# Minibinder variants against small ribosomal subunit protein uS7c

The starting design was a helical minibinder of 64 residues that rested its third helix against a mostly helical face of the target, small ribosomal subunit protein uS7c. All structures and outcomes described here were computed, and none was measured in a laboratory.

Target sequence: MSRRGTAKKKTAKYDPLCRSRLVNMLVNRMMKHGKKSLAYQIFYRAGIDIKQKTEKNPISVLRRAIIRVTPKVVVKTRRKKGKKGKTYKVPIEIKLPQGILLAIRWLLGASRKRSGTNMASQLSSELIDAASKKRGKAIRKKEETHRMAEASRTFAHFR

Starting design: DRELRREVASFIRRAERPGASKAERRALLREGKELLRRAEAQDGDEGAFMALYLKLRIMAYESQ

The two are predicted to dock like this:
Amino acid sequence: MSRRGTAKKKTAKYDPLCRSRLVNMLVNRMMKHGKKSLAYQIFYRAGIDIKQKTEKNPISVLRRAIIRVTPKVVVKTRRKKGKKGKTYKVPIEIKLPQGILLAIRWLLGASRKRSGTNMASQLSSELIDAASKKRGKAIRKKEETHRMAEASRTFAHFR
Amino acid sequence: DRELRREVASFIRRAERPGASKAERRALLREGKELLRRAEAQDGDEGAFMALYLKLRIMAYESQ
């Protein structure tokens, strides 16, 4: 009786940049304590602000922001062989679905750290900056992560 | 879809008017669900943004 359909997930053979998927992922990451309607309200209000400021569709802006913030590589901390308490950093290539998840987390985190009167305004501003040539806080996080990964590559083949 | 966009715009104007009766809210809830079905069937950024508003409105009506 309790047959759980694996077909409920849209990740196996789906375009991970599908519009409904990206909106759902953002809302789910924004949601606190089961308040889904508040999360939808925040994003909708951010979307209205985005449309007013850029005259572009807010979903298009969201997708571009996610694409630009999505990392291709991250660093992980590894323990040195036989060395107590010693660690080093290893560059790890990251697959697109996991990269999109990180991008959404970084965009929401950057939004929360912005000065502003409400989350919708802060989210709007971060998404606009991330989708444009401006360097929002989430873009800087991605660039820093890539820079750290590049620096750690010089030691990858000595492992 | 141009026609869906026009219908959703009309829905928004009516849904955001103050003082809707209980019967009017029920009718709007039914209309909103049908518009959502059509918006989700439409590809593209416009359909997704219309669906976002419709989901928000439906949740508000169902909580009453």
């Amino acid at each position: 009786m309790s047959r759980r359909g694996t077909a409920k997930k849209k990740t196996a053979k789906y375009d991970p940049l599908c519009r409904s998927r990206l909106v759902n992922m953002l809302v789910n990451r924004m949601m606190k304590h089961g308040k889904k309607s508040l999360a939808y309200q925040i994003f909708y209000r951010a979307g209205i602000d985005i449309k007013q400021k850029t005259e572009k569709n807010p979903i298009s802006v969201l997708r571009r922001a996610i694409i630009r913030v999505t990392p291709k590589v991250v660093v992980k901390t590894r323990r040195k062989k036989g060395k107590k308490g010693k660690t080093y950093k290893v560059p790890i290539e990251i697959k697109l679905p996991q990269g999109i998840l990180l991008a959404i987390r970084w965009l929401l985190g950057a939004s929360r750290k912005r000065s502003g009167t409400n989350m919708a305004s802060q989210l709007s501003s971060e998404l606009i900056d991330a989708a444009s040539k401006k360097r929002g806080k989430a873009i800087r996080k991605k660039e820093e992560t890539h820079r750290m990964a590049e620096a750690s590559r010089t030691f990858a083949h000595f492992r | 879809d141009r026609e869906l966009r026009r219908e959703v715009a009309s829905f928004i104007r009516r849904a955001e008017r103050p003082g809707a009766s209980k019967a009017e809210r029920r009718a709007l809830l039914r209309e909103g669900k049908e518009l959502l079905r059509r918006a989700e069937a439409q590809d593209g950024d416009e359909g997704a943004f219309m669906a976002l508003y419709l989901k928000l409105r439906i949740m508000a009506y169902e909580s009453q």

At one end of the binder's third helix, Asp45 formed a salt bridge with target Arg19 and lay against target Asn57, Ile59 and Ser60. Binder Ala48 met target Ile59, while binder Phe49 sat among target Tyr44, Gly47, Ile48, Pro58 and Ile59. Further along, binder Leu52, Tyr53, Lys55 and Leu56 covered a largely aromatic patch around target Tyr40, Phe43 and Tyr44. Binder Met59 closed the interface at target Ser37 and Tyr40.

Each design below was made from the best one up to that point, called the reference, and compared with it.

## 1. L56G

The L56G mutation produced a large increase in predicted affinity, and this design became the reference. In the third helix, binder Leu56 had leaned on target Gln41 and Tyr44, whereas glycine only grazed target Ser37 and Tyr40.

Contacts also shifted at both ends of the helix. Binder Asp45 gained a salt bridge with target Arg63, and binder Met59 reached target Lys36. Asp45 gave up its packing against target Arg19 and Ser60, and binder Phe49 lost contact with target Ile59. Glycine usually costs helix stability, so the gain suggests that leucine had been in the way and that removing it let the helix settle more favorably.

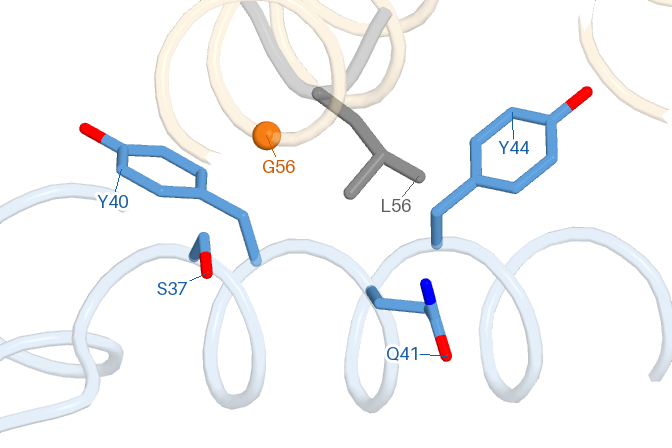
L56G is shown near target Ser37, Tyr40, Gln41 and Tyr44, with the old side chain in gray, the new residue in orange and target residues in blue. In every panel, a dashed line is a polar contact in that particular model; only those that persist from model to model count as bonds in the text.

## 2. A60V

With A60V, predicted affinity decreased, so alanine was kept. Binder Ala60, late in the third helix, had only brushed target Ser37, and valine did the same. Elsewhere, binder Asp45 regained target Ser60 and binder Phe49 regained target Ile59. These contacts did not explain the decrease, although valine's weaker preference for helices may have contributed.

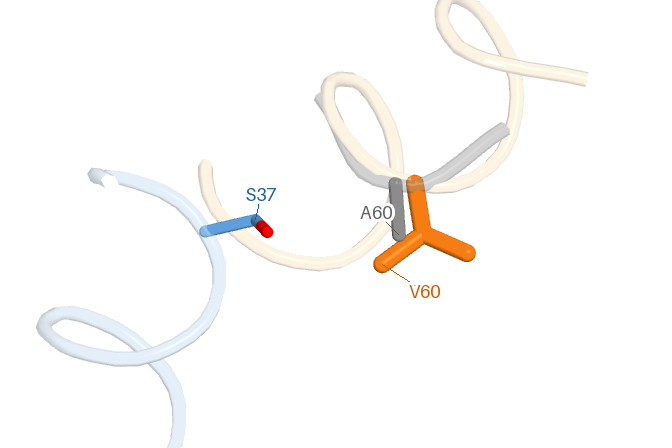
A60V is shown beside target Ser37.

## 3. M59L

M59L was expected to enhance affinity, and it joined L56G in the reference. Binder Met59 had rested against target Lys36, Ser37 and Tyr40, and leucine kept the same partners. Since the contacts were unchanged, the cause can only be inferred: leucine is hydrophobic like methionine but less flexible, so it may have filled this site while giving up less freedom of movement.

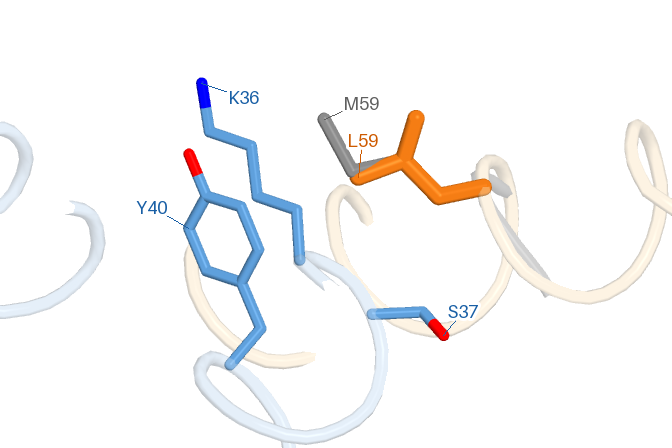
M59L is shown with target Lys36, Ser37 and Tyr40.

## 4. Y53V

Y53V sharply decreased predicted affinity and was not carried forward. Binder Tyr53, midway along the third helix, had lain against target Tyr44. With valine there, the binder could not be placed reliably on the target, so no new contacts could be assigned. A short side chain that branches next to the backbone probably could not replace the reach and flat surface of the tyrosine ring.

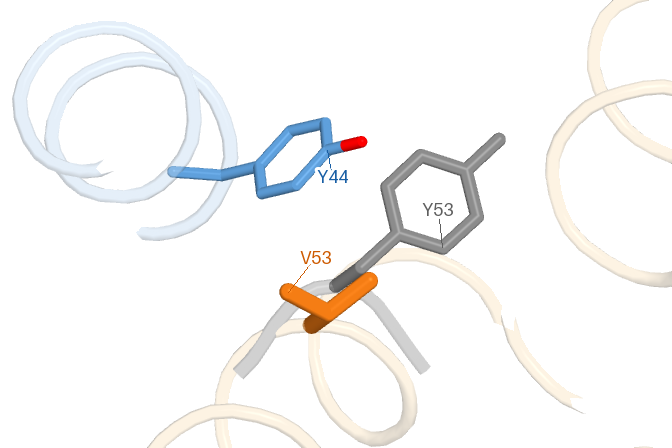
Y53V is shown next to target Tyr44.

## 5. Y53W

The Y53W design was expected to reduce affinity greatly, leaving the reference as it was. The contact between binder Tyr53 and target Tyr44 gave way to a complex with no dependable arrangement. Aromatic character alone was therefore not enough at this position. Tryptophan's larger ring system may have fitted poorly, and it also lacked tyrosine's polar tip.

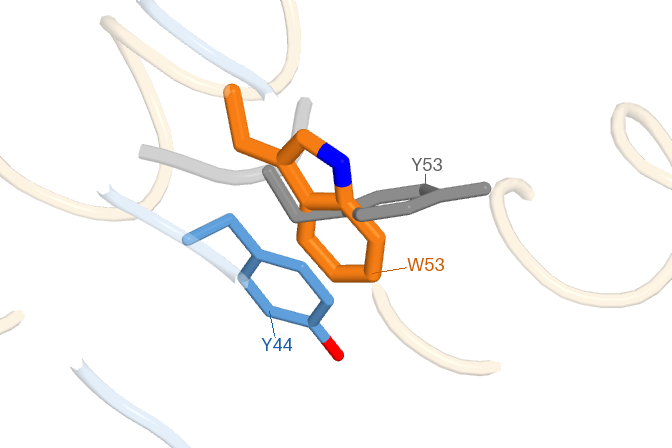
Y53W is shown with target Tyr44.

## 6. D45T

After the D45T mutation, predicted affinity decreased steeply, and aspartate stayed. In the reference, binder Asp45 formed salt bridges with target Arg19 and Arg63, made a backbone hydrogen bond to target Asn57, and nestled against Asn57 and Ile59. The threonine design had no trustworthy position on the target. Threonine is polar but uncharged, which suggests that pairing with the arginines helped anchor this end of the helix.

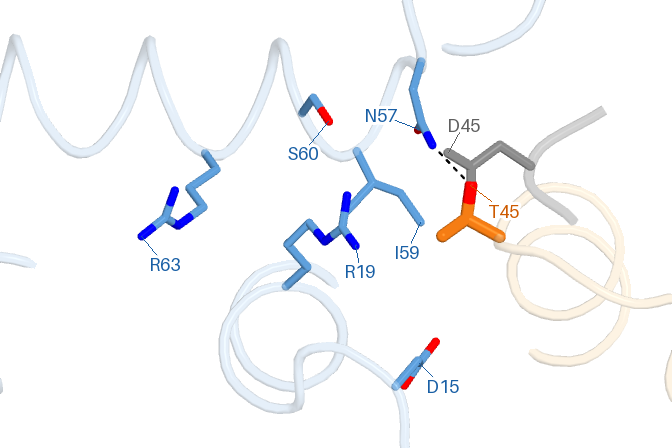
D45T is shown among target Asp15, Arg19, Asn57, Ile59, Ser60 and Arg63.

## 7. L59G

L59G decreased predicted affinity, so the reference retained leucine. Binder Leu59 had covered target Lys36, Ser37 and Tyr40, while glycine kept only a faint contact with Ser37. Removing the side chain probably sacrificed useful packing and may have loosened the helix. The same substitution had helped at binder position 56, about a turn away, showing how much its effect depended on the surroundings.

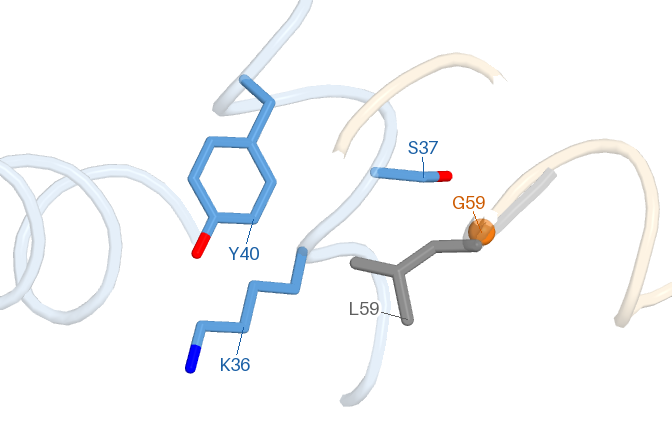
L59G is shown near target Lys36, Ser37 and Tyr40.

## 8. D43Y

The D43Y mutation was expected to reduce affinity and was set aside. Binder Asp43, in the loop before the third helix, had formed a salt bridge with target Arg19. Tyrosine found no lasting partner on the target, and binder Ala48 also lost the contact it made with Arg19 in the reference. The aspartate may have held the arginine against the binder as well as balancing its charge.

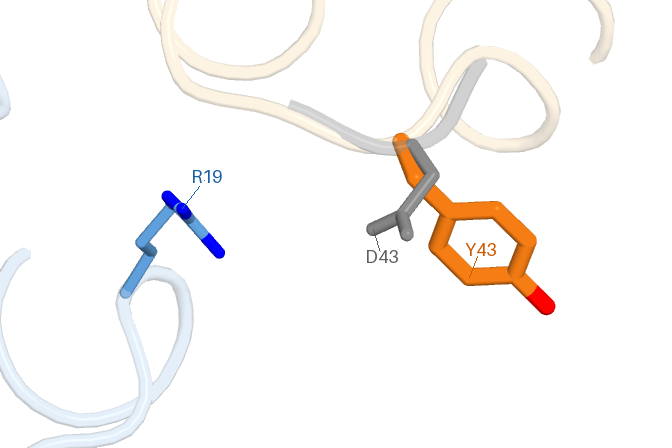
D43Y is shown beside target Arg19.

## 9. Y53R

For Y53R, predicted affinity decreased, and tyrosine remained in the reference. Like binder Tyr53, the arginine lay against target Tyr44, and it added a hydrogen bond to that residue. Elsewhere, binder Asp45 gained packing against target Arg19, but binder Asp43 lost its salt bridge to it.

The new hydrogen bond apparently did not make up for the missing ring and salt bridge. Arginine still cost less than valine or tryptophan had, perhaps because its long, flexible chain could adapt to the surface of target Tyr44.

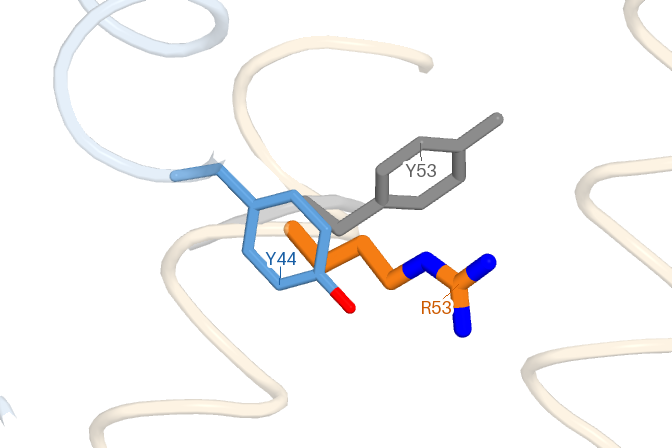
Y53R is shown alongside target Tyr44.

## 10. G56K

G56K brought a large decrease in predicted affinity, and glycine was retained. Binder Gly56 had sat lightly against target Ser37 and Tyr40, whereas the lysine design could not be docked with any certainty. Together with the earlier gain from removing leucine, this suggested that the target helix passed too close to leave room for a long side chain.

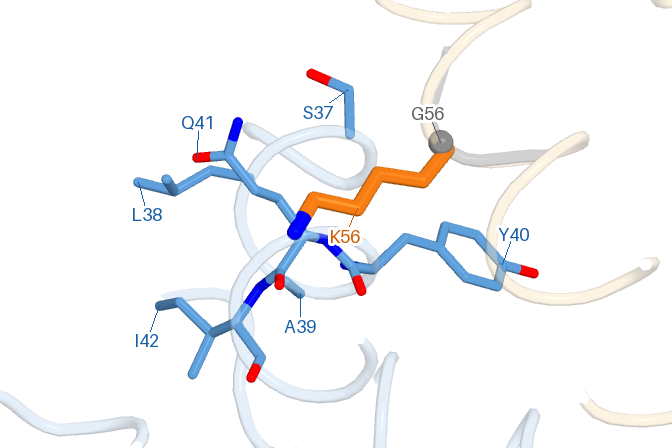
G56K is laid onto the reference's pose, near target Ser37, Leu38, Ala39, Tyr40, Gln41 and Ile42.

## 11. K55F

The K55F design was expected to reduce affinity severely and was dropped. Binder Lys55 had extended from the third helix to lie against target Tyr40. With phenylalanine, the binder's placement became uncertain. Lysine can run its flexible carbon chain along an aromatic ring while keeping its charge in water, an arrangement that a rigid hydrophobic ring may have been unable to copy.

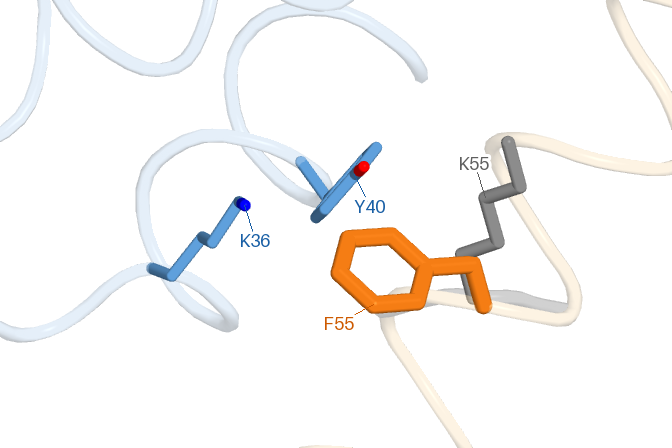
K55F is overlaid on the reference's pose, with target Lys36 and Tyr40.

## 12. D45Y

With D45Y, predicted affinity decreased greatly, so the reference did not change. Binder Asp45 had paired with target Arg19 and Arg63 while touching target Asn57 and Ile59, but the tyrosine design yielded no reliable complex. A small and a large neutral replacement had now both fared badly, supporting the inference that this site favored a compact, negatively charged group.

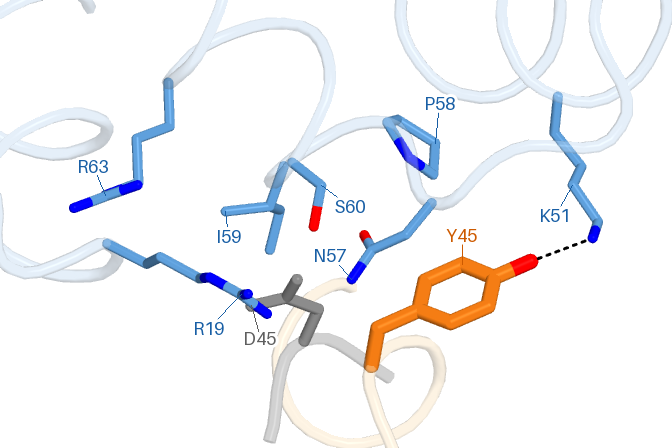
D45Y is shown among target Arg19, Lys51, Asn57, Pro58, Ile59, Ser60 and Arg63.

## 13. F49I

The F49I mutation caused a steep decrease in predicted affinity, and phenylalanine was kept. In the reference, binder Phe49 fitted against target Tyr44, Gly47, Ile48 and Pro58. No convincing binding arrangement emerged for isoleucine. A glycine in a target helix can leave a shallow hollow suited to a flat ring, and the shorter, branched isoleucine probably could not fill it despite being hydrophobic.

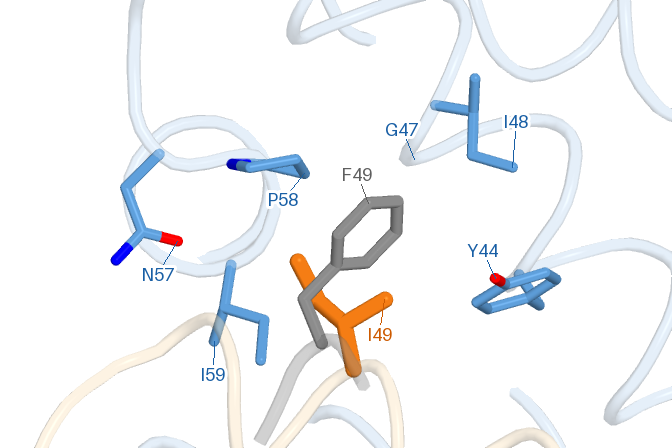
F49I is shown with target Tyr44, Gly47, Ile48, Asn57, Pro58 and Ile59.

## 14. L52V

L52V increased predicted affinity and entered the reference alongside L56G and M59L. Binder Leu52 had sat at the center of the interface against target Tyr40, Phe43 and Tyr44, and valine touched the same residues. The contacts alone did not account for the gain. One possibility is that the shorter side chain kept the hydrophobic packing while crowding the aromatic rings less.

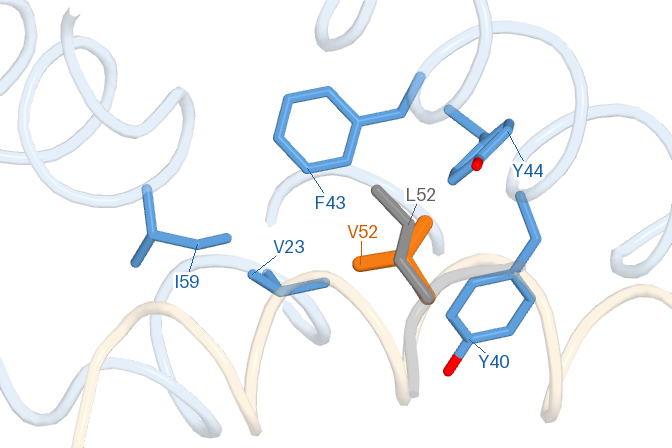
L52V is shown among target Val23, Tyr40, Phe43, Tyr44 and Ile59.

## 15. A48W

A48W was expected to reduce affinity, so alanine stayed. Binder Ala48, early in the third helix, had been tucked against target Arg19 and Ile59. Tryptophan kept Arg19 and reached target Ser20 but no longer met Ile59, while binder Asp45 gained packing against Arg19. The bulky ring seems to have traded a snug hydrophobic contact for a less suitable polar one.

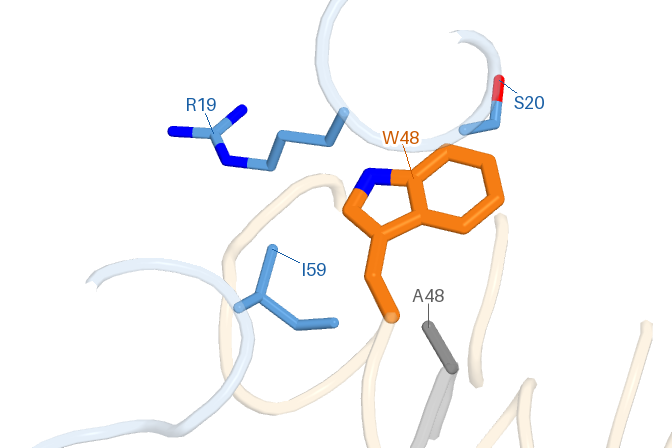
A48W is shown near target Arg19, Ser20 and Ile59.

## 16. Y53I

In the Y53I design, predicted affinity decreased sharply, and the mutation was not adopted. Isoleucine still touched target Tyr44, as binder Tyr53 had, and binder Asp45 added packing against target Arg19. Keeping the same partner was evidently not enough. As with valine at this position, a short branched side chain probably made a poor substitute for the broad face of tyrosine.

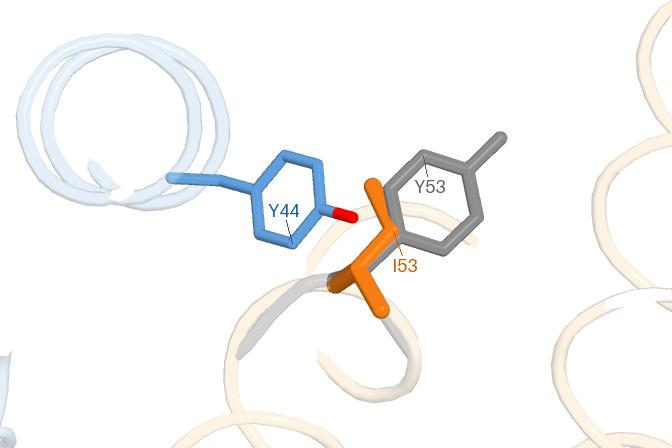
Y53I is shown beside target Tyr44.

## 17. D43E

D43E left predicted affinity essentially unchanged, and the reference kept aspartate. The salt bridge from binder Asp43 to target Arg19 disappeared, and glutamate made no persistent contact with the target. That particular bridge therefore appeared dispensable. Because neutral tyrosine had done worse here, a negative charge in this loop may have mattered more than a fixed pairing.

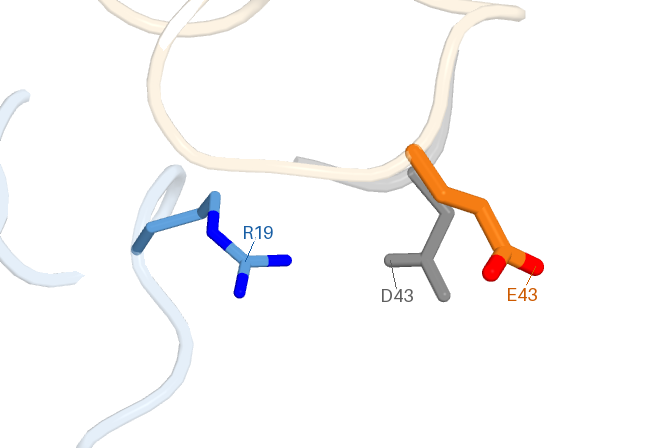
D43E is shown with target Arg19.

## The final design

The best design overall was design 14, which carried L52V, L56G and M59L. Its predicted affinity was far higher than that of the starting design, and its interface was modelled with confidence.

Final design: DRELRREVASFIRRAERPGASKAERRALLREGKELLRRAEAQDGDEGAFMAVYLKGRILAYESQ

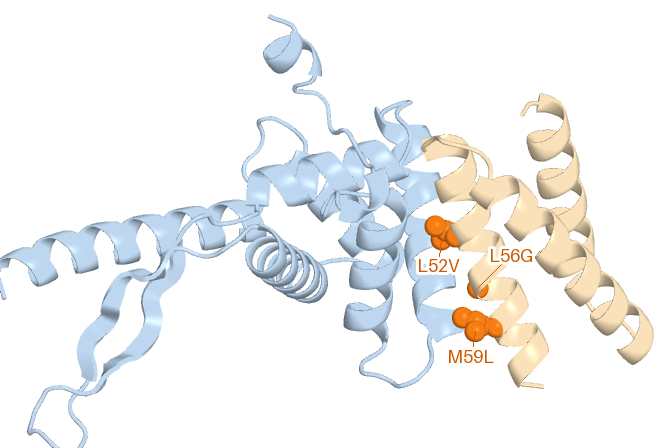
The whole final complex is shown with the target in pale blue, the binder in pale orange and the mutations L52V, L56G and M59L as orange spheres.

## What this target wants from a binder

The predictions favored a helix with an acidic end and a closely fitted, largely hydrophobic face. At the acidic end, binder Asp45 paired with target Arg19 and Arg63, and the neutral replacements tried were very costly. Binder position 43 accepted either aspartate or glutamate, while position 48 did better with a small alanine against target Arg19 and Ile59 than with tryptophan.

In the middle, the predictions favored binder Phe49 against the target surface around Gly47, binder Tyr53 against target Tyr44, and binder Lys55 along target Tyr40. They also favored modest bulk where the helices met, with valine at binder position 52 facing the target's aromatic patch and glycine at position 56. At the far end, binder position 59 did best with leucine covering target Lys36, Ser37 and Tyr40.

By these predictions, the binder changes to avoid were removing the negative charge at 43 or 45, placing large side chains at 48 or 56, putting valine at 60 and stripping the side chain from 59. Isoleucine at 49, phenylalanine at 55 and every replacement tried for Tyr53 were also disfavored. Side chains of the appropriate size and shape appeared to count for more than added hydrophobic bulk.